The binding site on this target poses a mixed chemical problem. Greasy side chains such as Phe45, Leu49 and Leu143 sit among many positive ones, including Arg48, Arg59, Arg126, Arg132 and Arg140, with His136 and Glu56 in between. A binder has to cover the grease without bringing the wrong charge to the arginines. The target is a winged helix-turn-helix transcriptional regulator from Betaproteobacteria, a family of DNA-binding proteins.

Target sequence: MSAREAALDAAIELMYFAYRGFVGEADRLLAERALARTHHRVLFFVARLKRPTVGELRRTLAVSKQSLAGPLRDLKRQDLIAWLADPDDARVRRLALTAAGRALERRLSTLQRRMFSAVFGRTGPRDEAAWRAVMHCLAREELERSGRELAAEPGARSARRSRDRRRSAAIAR

The binder is a small protein of 64 residues, mainly two helices joined by a loop. Each step below applies its swaps to the best design so far, which at first is this one.

Starting binder sequence: MREELREAYRYEVRLAIKLAKTIKEISGSDPDLAAFYRLYYRNALETAKYYREAIKEEEEKEEE

Here is the predicted structure of the unmutated complex.
């Protein structure tokens, strides 16, 4: 294994170590209510997507609608979310946080905001900017793989169109 | 330091422009995914705003 390969393995491990630190306090607060990370992610994105459908929520979380059924039931049971009818199509259901759900989400976000404030305060704005650049690169890789071209290179766009055309032809047979 | 902040600002603005283009391209075919891209677009704009303000603050310190 080259020195570069070893450093990359360390970077992969570092993602897991950092994530463990990132979620720890929130996990403990959630556990007091018999809630888990999935419930936190639902609360977080329902707040930020502003009354999403389940389809919008599942696409944002990159999970199946099936995998959200349990977490949504749990949150509804604890009166942390509510179902609303879409104002333009009564057959469409949207999610909103209740007052209790907003309060819990605010507490969880405050914990994590305080952690980032402390970390960036210690490392400084240069390191923060570098960290954001790396995070955007990683986020773009996932988004491009998830189904749409962001800022495709000509070759990549061409290859993807060719694959889509071949797939469509196979389906038509 | 200030040049690094300017580079970070420009990066966020370019990213927001790319995201806006993608949102327009997919809103008809995949509106559920477009919702996520709109959230990311907002993230980039808020971050750009932060850097713009940080740059102005640094400029004011140097003029004093």
């Amino acid at each position: 294994m080259s020195a570069r390969e070893a450093a990359l393995d360390a970077a992969i491990e570092l993602m897991y170590f950092a994530y463990r630190g990132f979620v720890g306090e929130a996990d403990r607060l959630l556990a007091e209510r018999a809630l888990a990370r999935t419930h936190h992610r639902v609360l977080f994105f329902v707040a930020r997507l502003k009354r999403p459908t389940v389809g919008e929520l599942r696409r944002t979380l990159a999970v199946s609608k099936q995998s959200l059924a349990g977490p949504l039931r749990d949150l509804k049971r604890q009166d942390l979310i509510a179902w609303l009818a879409d104002p333009d199509d009564a057959r469409v259901r949207r999610l909103a946080l209740t007052a209790a759900g907003r309060a819990l989400e605010r507490r969880l976000s405050t914990l994590q905001r305080r952690m980032f404030s402390a970390v960036f305060g210690r490392t400084g704005p240069r390191d923060e900017a570098a960290w954001r650049a790396v995070m955007h690169c990683l986020a773009r890789e996932e988004l491009e793989r998830s189904g749409r071209e962001l800022a495709a290179e000509p070759g990549a766009r061409s290859a993807r169109r060719s694959r889509d055309r071949r797939r469509s032809a196979a389906i038509a047979r | 330091m200030r040049e690094e902040l300017r580079e970070a600002y420009r990066y966020e603005v370019r990213l927001a422009i790319k995201l806006a283009k993608t949102i327009k391209e997919i809103s008809g075919s995949d509106p559920d995914l477009a919702a996520f891209y709109r959230l990311y677009y907002r993230n980039a704009l808020e971050t750009a705003k932060y850097y713009r303000e940080a740059i102005k603050e640094e400029e004011e310190k140097e003029e004093e």

Everything here is computed, not measured: a structure prediction model supplies both the contacts and the verdicts, and no assay has tested them.

Q: What does Leu33Ile + Leu39Val do to the strength of the complex?

A: It is predicted to weaken it greatly, so the starting design stays the best so far. Both residues are on the binder's second helix. Leu33 lies against target Arg59, and Leu39 covers Phe45, Arg48 and Leu49. With the swaps, the model no longer settles on a trustworthy pose, so there are no new contacts to compare. Valine's smaller size may leave the patch around Phe45 poorly filled, but the pair cannot be separated.

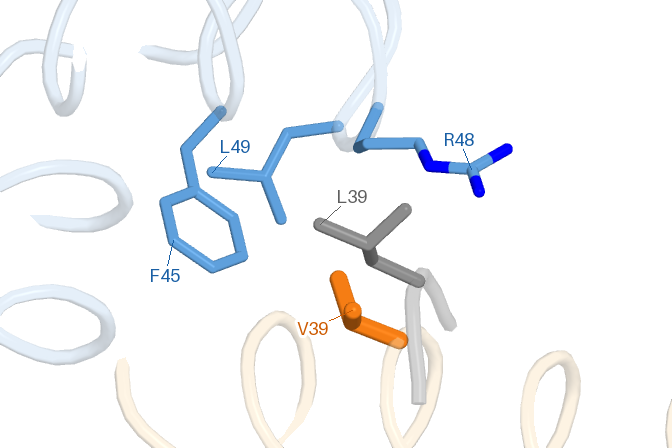
Leu39Val on the binder, with the old side chain in gray, the new one in orange and target residues Phe45, Arg48 and Leu49 in blue. Each close-up shows one of several predicted models, with close polar atoms joined by dashes; a bond that most other predictions lack is treated as absent in the text.

Q: If the binder carried Tyr11Arg + Lys18Glu, would its binding to the target get stronger?

A: Yes, it is predicted to get stronger, and this becomes the best design so far. Both positions are on the first helix. Tyr11 rests on target His136, while Arg11 rests on Ala133. Lys18 sits near Arg140, positive against positive; Glu18 forms a salt bridge with it instead. Replacing repulsion with attraction is a likely reason, though the pose also shifts and binder Phe36 loses Leu143.

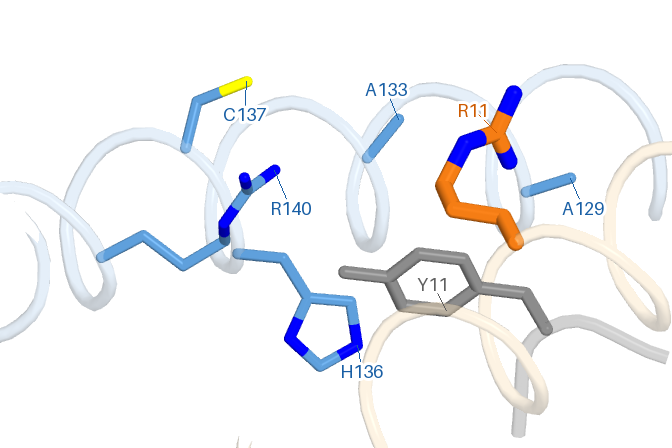
Tyr11Arg on the binder, with target residues Ala129, Ala133, His136, Cys137 and Arg140.

Q: Suppose Glu12Asp + Arg42Leu were introduced into the binder. What would happen to its binding?

A: It would probably weaken, by the model's estimate, and the best design so far is unchanged. Glu12 both hydrogen-bonds to and packs against target His136; the shorter Asp12 keeps only the hydrogen bond. On the second helix, Arg42 hydrogen-bonds to the backbone of Arg48, and Leu42 touches nothing steadily. Binder Tyr37 gains a hydrogen bond to Ser146, which evidently doesn't make up the difference. Either swap could be responsible.

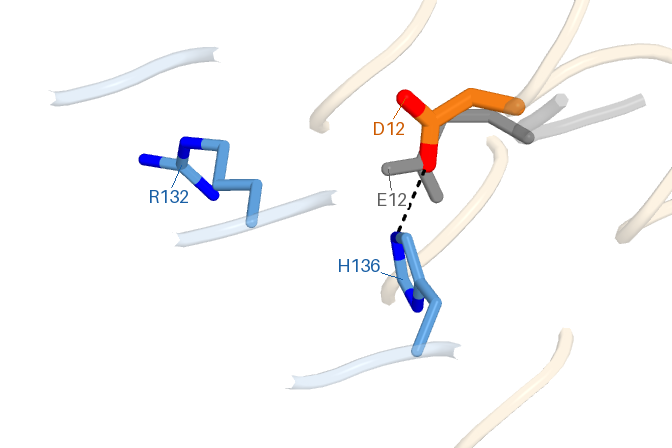
Glu12Asp on the binder, with target residues Arg132 and His136.

Q: What does Glu25His + Tyr51Ile do to the strength of the complex?

A: The prediction is a large loss, so neither swap is kept. Glu25, late in the first helix, only grazes target Arg167, and His25 only grazes Arg163 and Asp164. Tyr51, on the second helix, packs against Arg132, a contact Ile51 loses. Neighboring Tyr50 picks up Glu128, without rescuing the result. The lost aromatic contact with Arg132 is the clearer suspect, but the swaps came together.

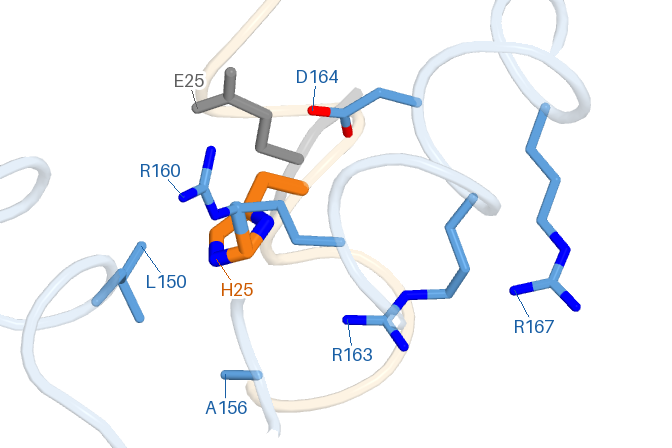
Glu25His on the binder, with target residues Leu150, Ala156, Arg160, Arg163, Asp164 and Arg167.

Q: If the binder carried Glu18Met + Ala35Asn, would its binding to the target get stronger?

A: No, it is predicted to weaken greatly instead, and the best design so far stands. Met18 lies against target Arg140 and Leu143 but gives up the salt bridge Glu18 makes with Arg140. Asn35, on the second helix, trades Ala35's packing on Glu56 for a hydrogen bond to it. Glu12 also loses its packing on His136. Losing a negative charge beside an arginine plausibly hurts, though Asn35 may share the blame.

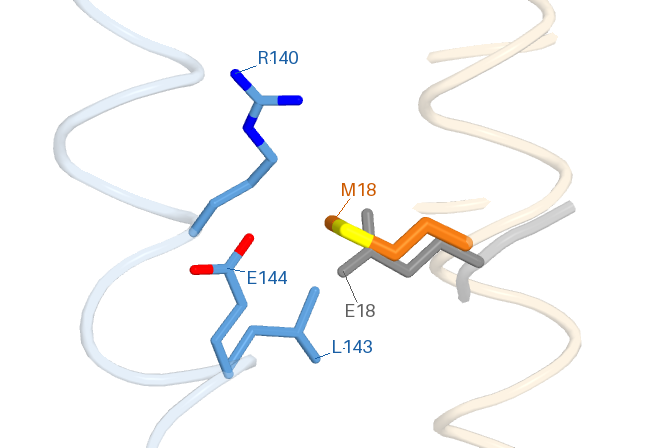
Glu18Met on the binder, with target residues Arg140, Leu143 and Glu144.

Q: Suppose Asp30Trp + Tyr51Trp were introduced into the binder. What would happen to its binding?

A: It would be expected to weaken, leaving the best design so far in place. Asp30, in the loop, has a salt bridge with target Arg59; Trp30 instead lies on Leu150 and Ala156. Trp51 spreads from Arg132 onto Glu128 and Ala129 as well. The pose shifts, and several other residues gain contacts, so contact alone doesn't predict the verdict. The lost charge pairing at Arg59 is one possible cause.

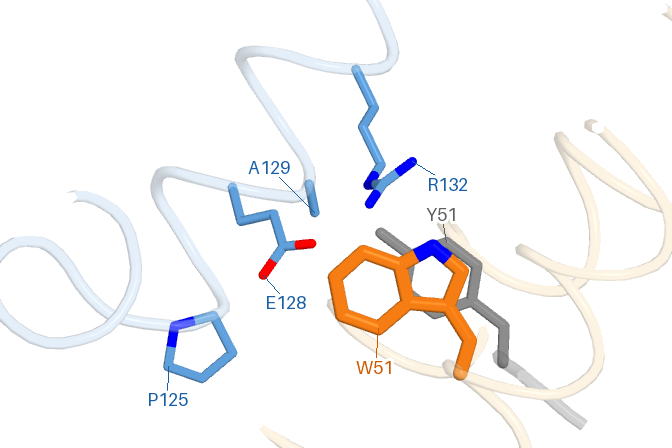
Tyr51Trp on the binder, with target residues Pro125, Glu128, Ala129 and Arg132.

Q: What does Glu12Lys + Ile26Pro + Gly28Ser + Asp32Glu do to the strength of the complex?

A: It is predicted to lower it greatly, and none of the four swaps is kept. Lys12 still hydrogen-bonds to and packs on target His136. Positions 26 and 28, near the end of the first helix, touch nothing steadily before or after. Glu32 keeps Gly55 and Glu56 but loses Arg59, and as the pose shifts, Glu4 loses its salt bridge with Arg126. Proline tends to disrupt helices, which may matter here, but four swaps can't be untangled.

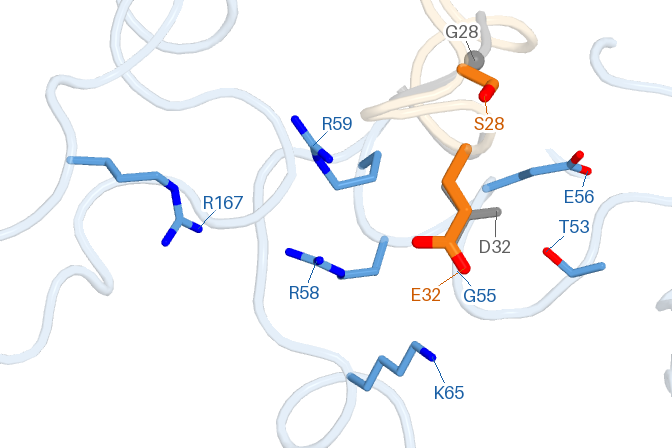
Asp32Glu and Gly28Ser on the binder, with target residues Thr53, Gly55, Glu56, Arg58, Arg59, Lys65 and Arg167.

Q: If the binder carried Gly28Trp + Arg42Trp, would its binding to the target get stronger?

A: No, binding is predicted to stay about the same, and the best design so far is kept. Trp28 finds no steady partner, just like Gly28. Trp42 gives up Arg42's hydrogen bond to the backbone of target Arg48, but also removes a positive charge from near Lys50. That loss and that relief may roughly cancel.

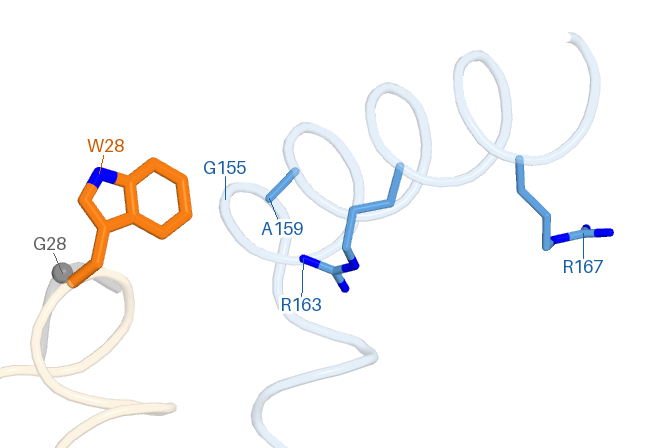
Gly28Trp on the binder, with target residues Gly155, Ala159, Arg163 and Arg167.

Q: Suppose Glu18Asp + Tyr37Phe were introduced into the binder. What would happen to its binding?

A: Probably little change at all, according to the model, so the best design so far remains. Asp18 keeps the salt bridge with target Arg140, and Phe37 keeps Tyr37's packing on Leu143. The same charge and the same aromatic ring seem to be enough at these two places.

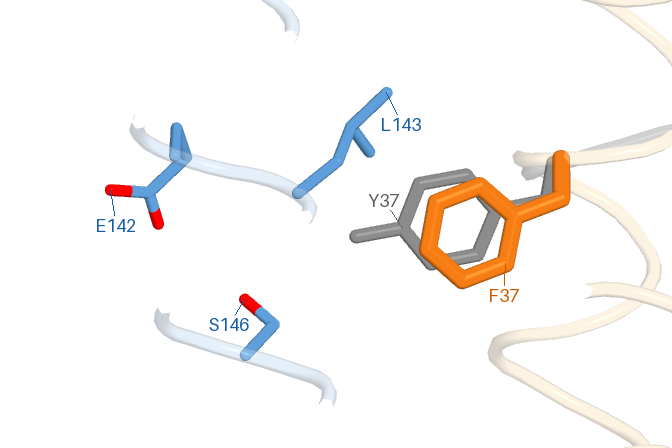
Tyr37Phe on the binder, with target residues Glu142, Leu143 and Ser146.

Q: What does Glu12Lys + Lys24Asp do to the strength of the complex?

A: It is predicted to weaken it, and the best design so far holds. Lys12 makes the same listed contacts with target His136 as Glu12, and position 24, on the first helix, has no steady contact either way. The pose shifts, however: Met1 moves from Pro125 to Arg126, and Glu4 no longer packs on Arg126. A positive residue 12 may suit this arginine-rich surface poorly, but the contacts don't settle it.

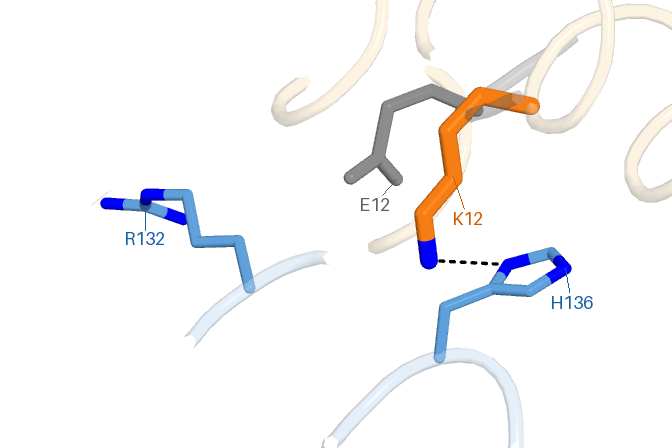
Glu12Lys on the binder, with target residues Arg132 and His136.

Q: If the binder carried Arg11Ala + Glu12Met + Tyr40Phe + Asn43Asp, would its binding to the target get stronger?

A: No, the prediction is that it would weaken greatly, and all four swaps are dropped. Before them, Arg11 packs on target Ala133, Glu12 and Tyr40 both hydrogen-bond to His136, and Asn43 lightly brushes it. Afterward the model has no pose it trusts. Met12 and Phe40 can't supply side-chain hydrogen bonds as the originals can, which may contribute, but no single swap can be blamed.

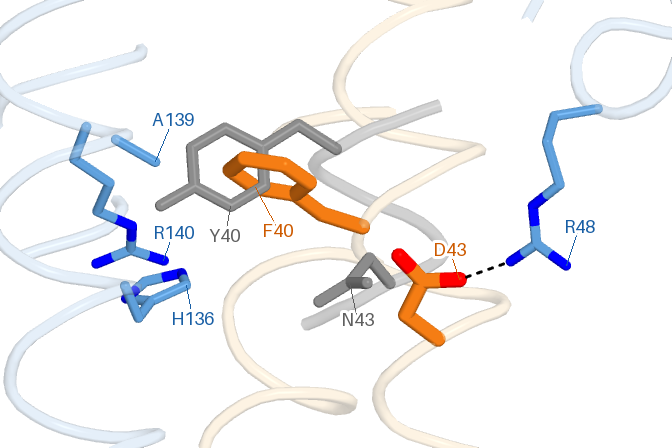
Tyr40Phe and Asn43Asp on the binder, with target residues Arg48, His136, Ala139 and Arg140.

Q: Suppose Phe36Met + Tyr40Leu were introduced into the binder. What would happen to its binding?

A: It would probably weaken, and by a large margin in the model, so the best design so far is untouched. Met36 trades Thr60 for Arg59 and Leu143. Leu40 reaches Arg140 and Leu143 but loses Tyr40's hydrogen bond to His136 and its packing there and on Ala139. As the pose shifts, Glu12 lets go of His136 too. New salt bridges, Asp32 to Arg59 and Glu46 to Arg48, don't compensate. Losing the polar, aromatic grip on His136 is a reasonable explanation.

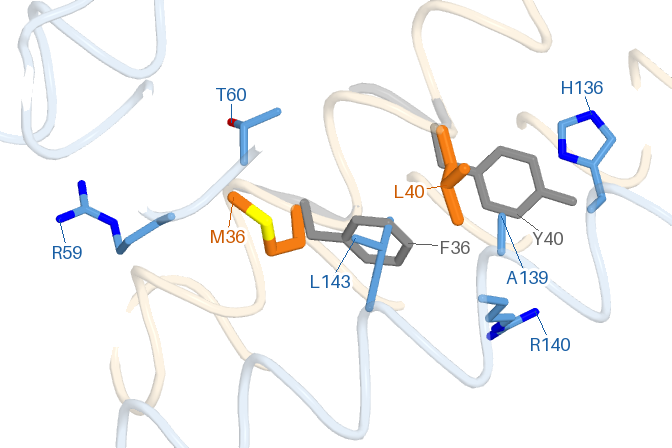
Tyr40Leu and Phe36Met, with the old binder laid onto the new pose and target residues Arg59, Thr60, His136, Ala139, Arg140 and Leu143.

Q: What does Ile23Val + Leu39Glu do to the strength of the complex?

A: The model predicts a large weakening, and the best design so far stays. Position 23, on the first helix, has no steady contact before or after. Glu39 still lies on target Arg48 and Leu49 but loses Phe45, and the shifted pose costs Arg42 its hydrogen bond to the backbone of Arg48. A charged side chain is probably a poor replacement for a greasy one beside Phe45 and Leu49.

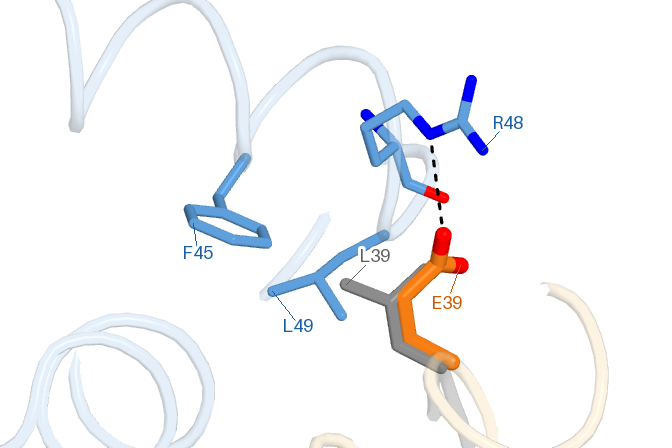
Leu39Glu on the binder, with target residues Phe45, Arg48 and Leu49.

Q: If the binder carried Leu33Met + Phe36Val, would its binding to the target get stronger?

A: Yes, it is predicted to get stronger, and the pair joins the best design so far. Leu33 touches only target Arg59, while Met33 also reaches Leu143 and Gly147. Phe36 packs on Thr60; Val36 packs on Arg59, Thr60 and Leu143. With the pose shifted, Tyr40 adds Arg140 and Leu143. Better cover of greasy Leu143 is a likely reason, shared between the two swaps.

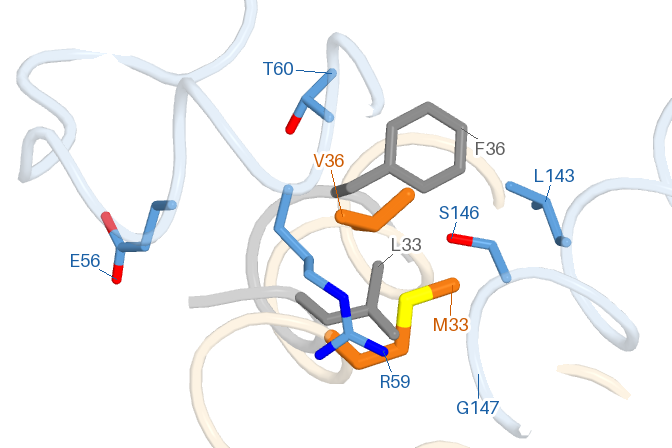
Leu33Met and Phe36Val on the binder, with target residues Glu56, Arg59, Thr60, Leu143, Ser146 and Gly147.

Q: Suppose Leu15Val + Thr47Val were introduced into the binder. What would happen to its binding?

A: Probably little change, the model suggests, and the best design so far is retained. Val15, on the first helix, keeps target His136 but, being smaller, loses Arg140. Val47, on the second, still packs on Arg132. Glu18 now packs on Arg140 and Tyr40 on Ala139, which may balance the loss.

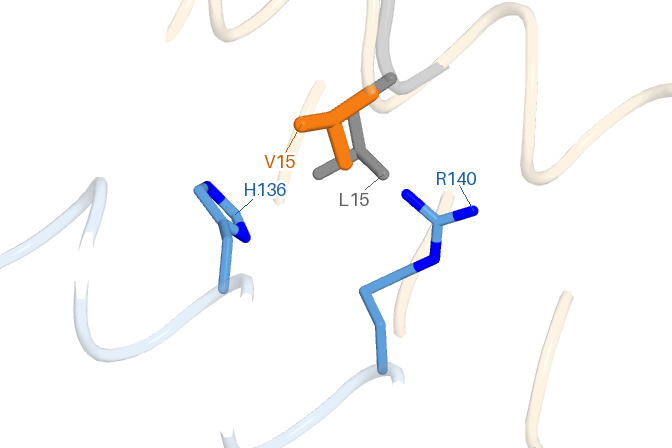
Leu15Val on the binder, with target residues His136 and Arg140.

Q: What does Arg2Leu + Glu4Asp + Leu5Tyr + Asn43Ser do to the strength of the complex?

A: It is predicted to strengthen it, and all four swaps enter the best design so far. Position 2 has no steady contact either way. Asp4 still packs on target Arg126 but loses Glu4's salt bridge. Leu5 only skims Pro125, whereas Tyr5 packs on it, and Ser43 hydrogen-bonds to Arg48 where Asn43 merely brushes His136. The new contacts of Tyr5 and Ser43 may outweigh the lost salt bridge, but the swaps' shares are unknown.

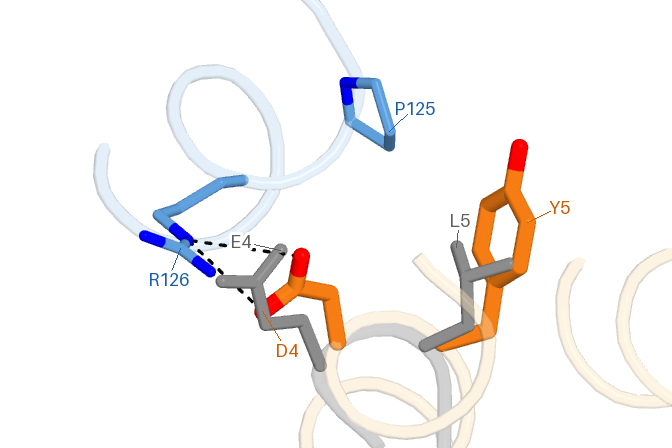
Glu4Asp and Leu5Tyr on the binder, with target residues Pro125 and Arg126.

Q: If the binder carried Tyr40Thr + Tyr51Met, would its binding to the target get stronger?

A: No, it is predicted to weaken greatly instead, and both tyrosines stay. Tyr40 hydrogen-bonds to target His136 and packs on it, Arg140 and Leu143; small Thr40 just grazes Leu143. Tyr51 hydrogen-bonds to and packs on Arg132, which Met51 hardly meets. Binder Leu15 and Tyr37 lose contacts as well. Two aromatic anchors vanish at once, a plausible cause of the drop.

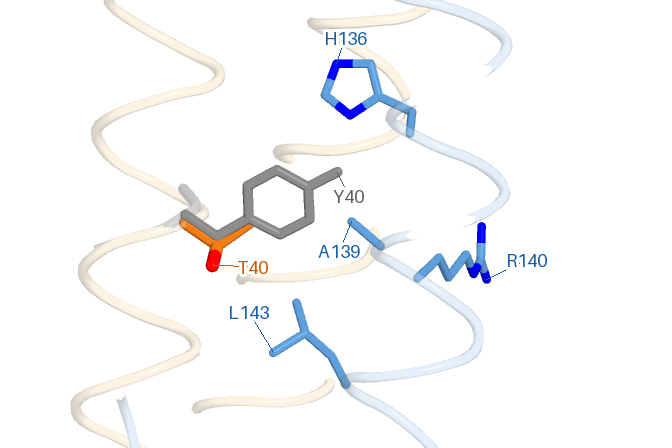
Tyr40Thr on the binder, with target residues His136, Ala139, Arg140 and Leu143.

The best design overall is therefore the one that carries Tyr11Arg + Lys18Glu, Leu33Met + Phe36Val and Arg2Leu + Glu4Asp + Leu5Tyr + Asn43Ser. It is predicted to bind far more strongly than the starting design, though whether it binds at all is unknown.

Final binder sequence: MLEDYREAYRREVRLAIELAKTIKEISGSDPDMAAVYRLYYRSALETAKYYREAIKEEEEKEEE

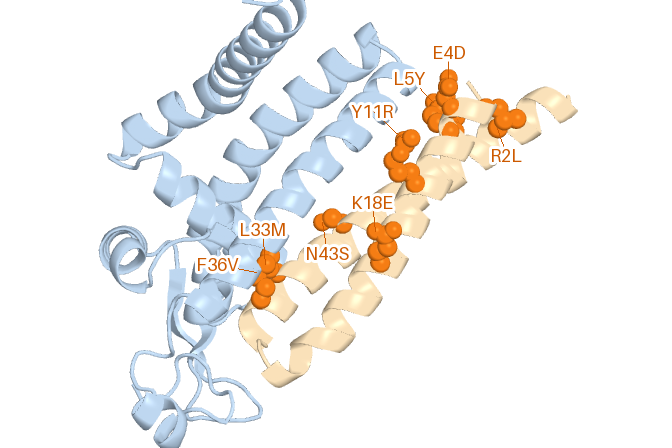
The whole final complex, with the target in pale blue, the binder in pale orange and the side chains that differ from the start as orange spheres.

What does this target want from a binder? The predictions favor a tyrosine at binder position 40, against His136, Arg140 and Leu143: phenylalanine, leucine and threonine all come with large losses, though always alongside other swaps. They favor tyrosine at 51 too, near Arg132, where isoleucine, tryptophan and methionine each appear in weaker designs. Position 39 seems to need leucine's greasy bulk over Phe45 and Leu49, not valine or a charge. Position 18 wants an acid facing Arg140; glutamate and aspartate look interchangeable, while lysine and methionine appear in the weaker designs. Glutamate at 12 is the safest choice beside His136, since aspartate, lysine and methionine all accompany losses. Methionine at 33 with valine at 36 covers Leu143 well as a pair. Tyrosine at 5, over Pro125, and serine at 43, near Arg48, belong to a favorable group but are not proven singly. Positions 15, 37 and 47 tolerate similar-sized or slightly smaller nonpolar replacements. Above all, the predictions advise against placing positive charge near the arginines, losing the aromatic anchors, or counting new contacts as gains when established ones are given up.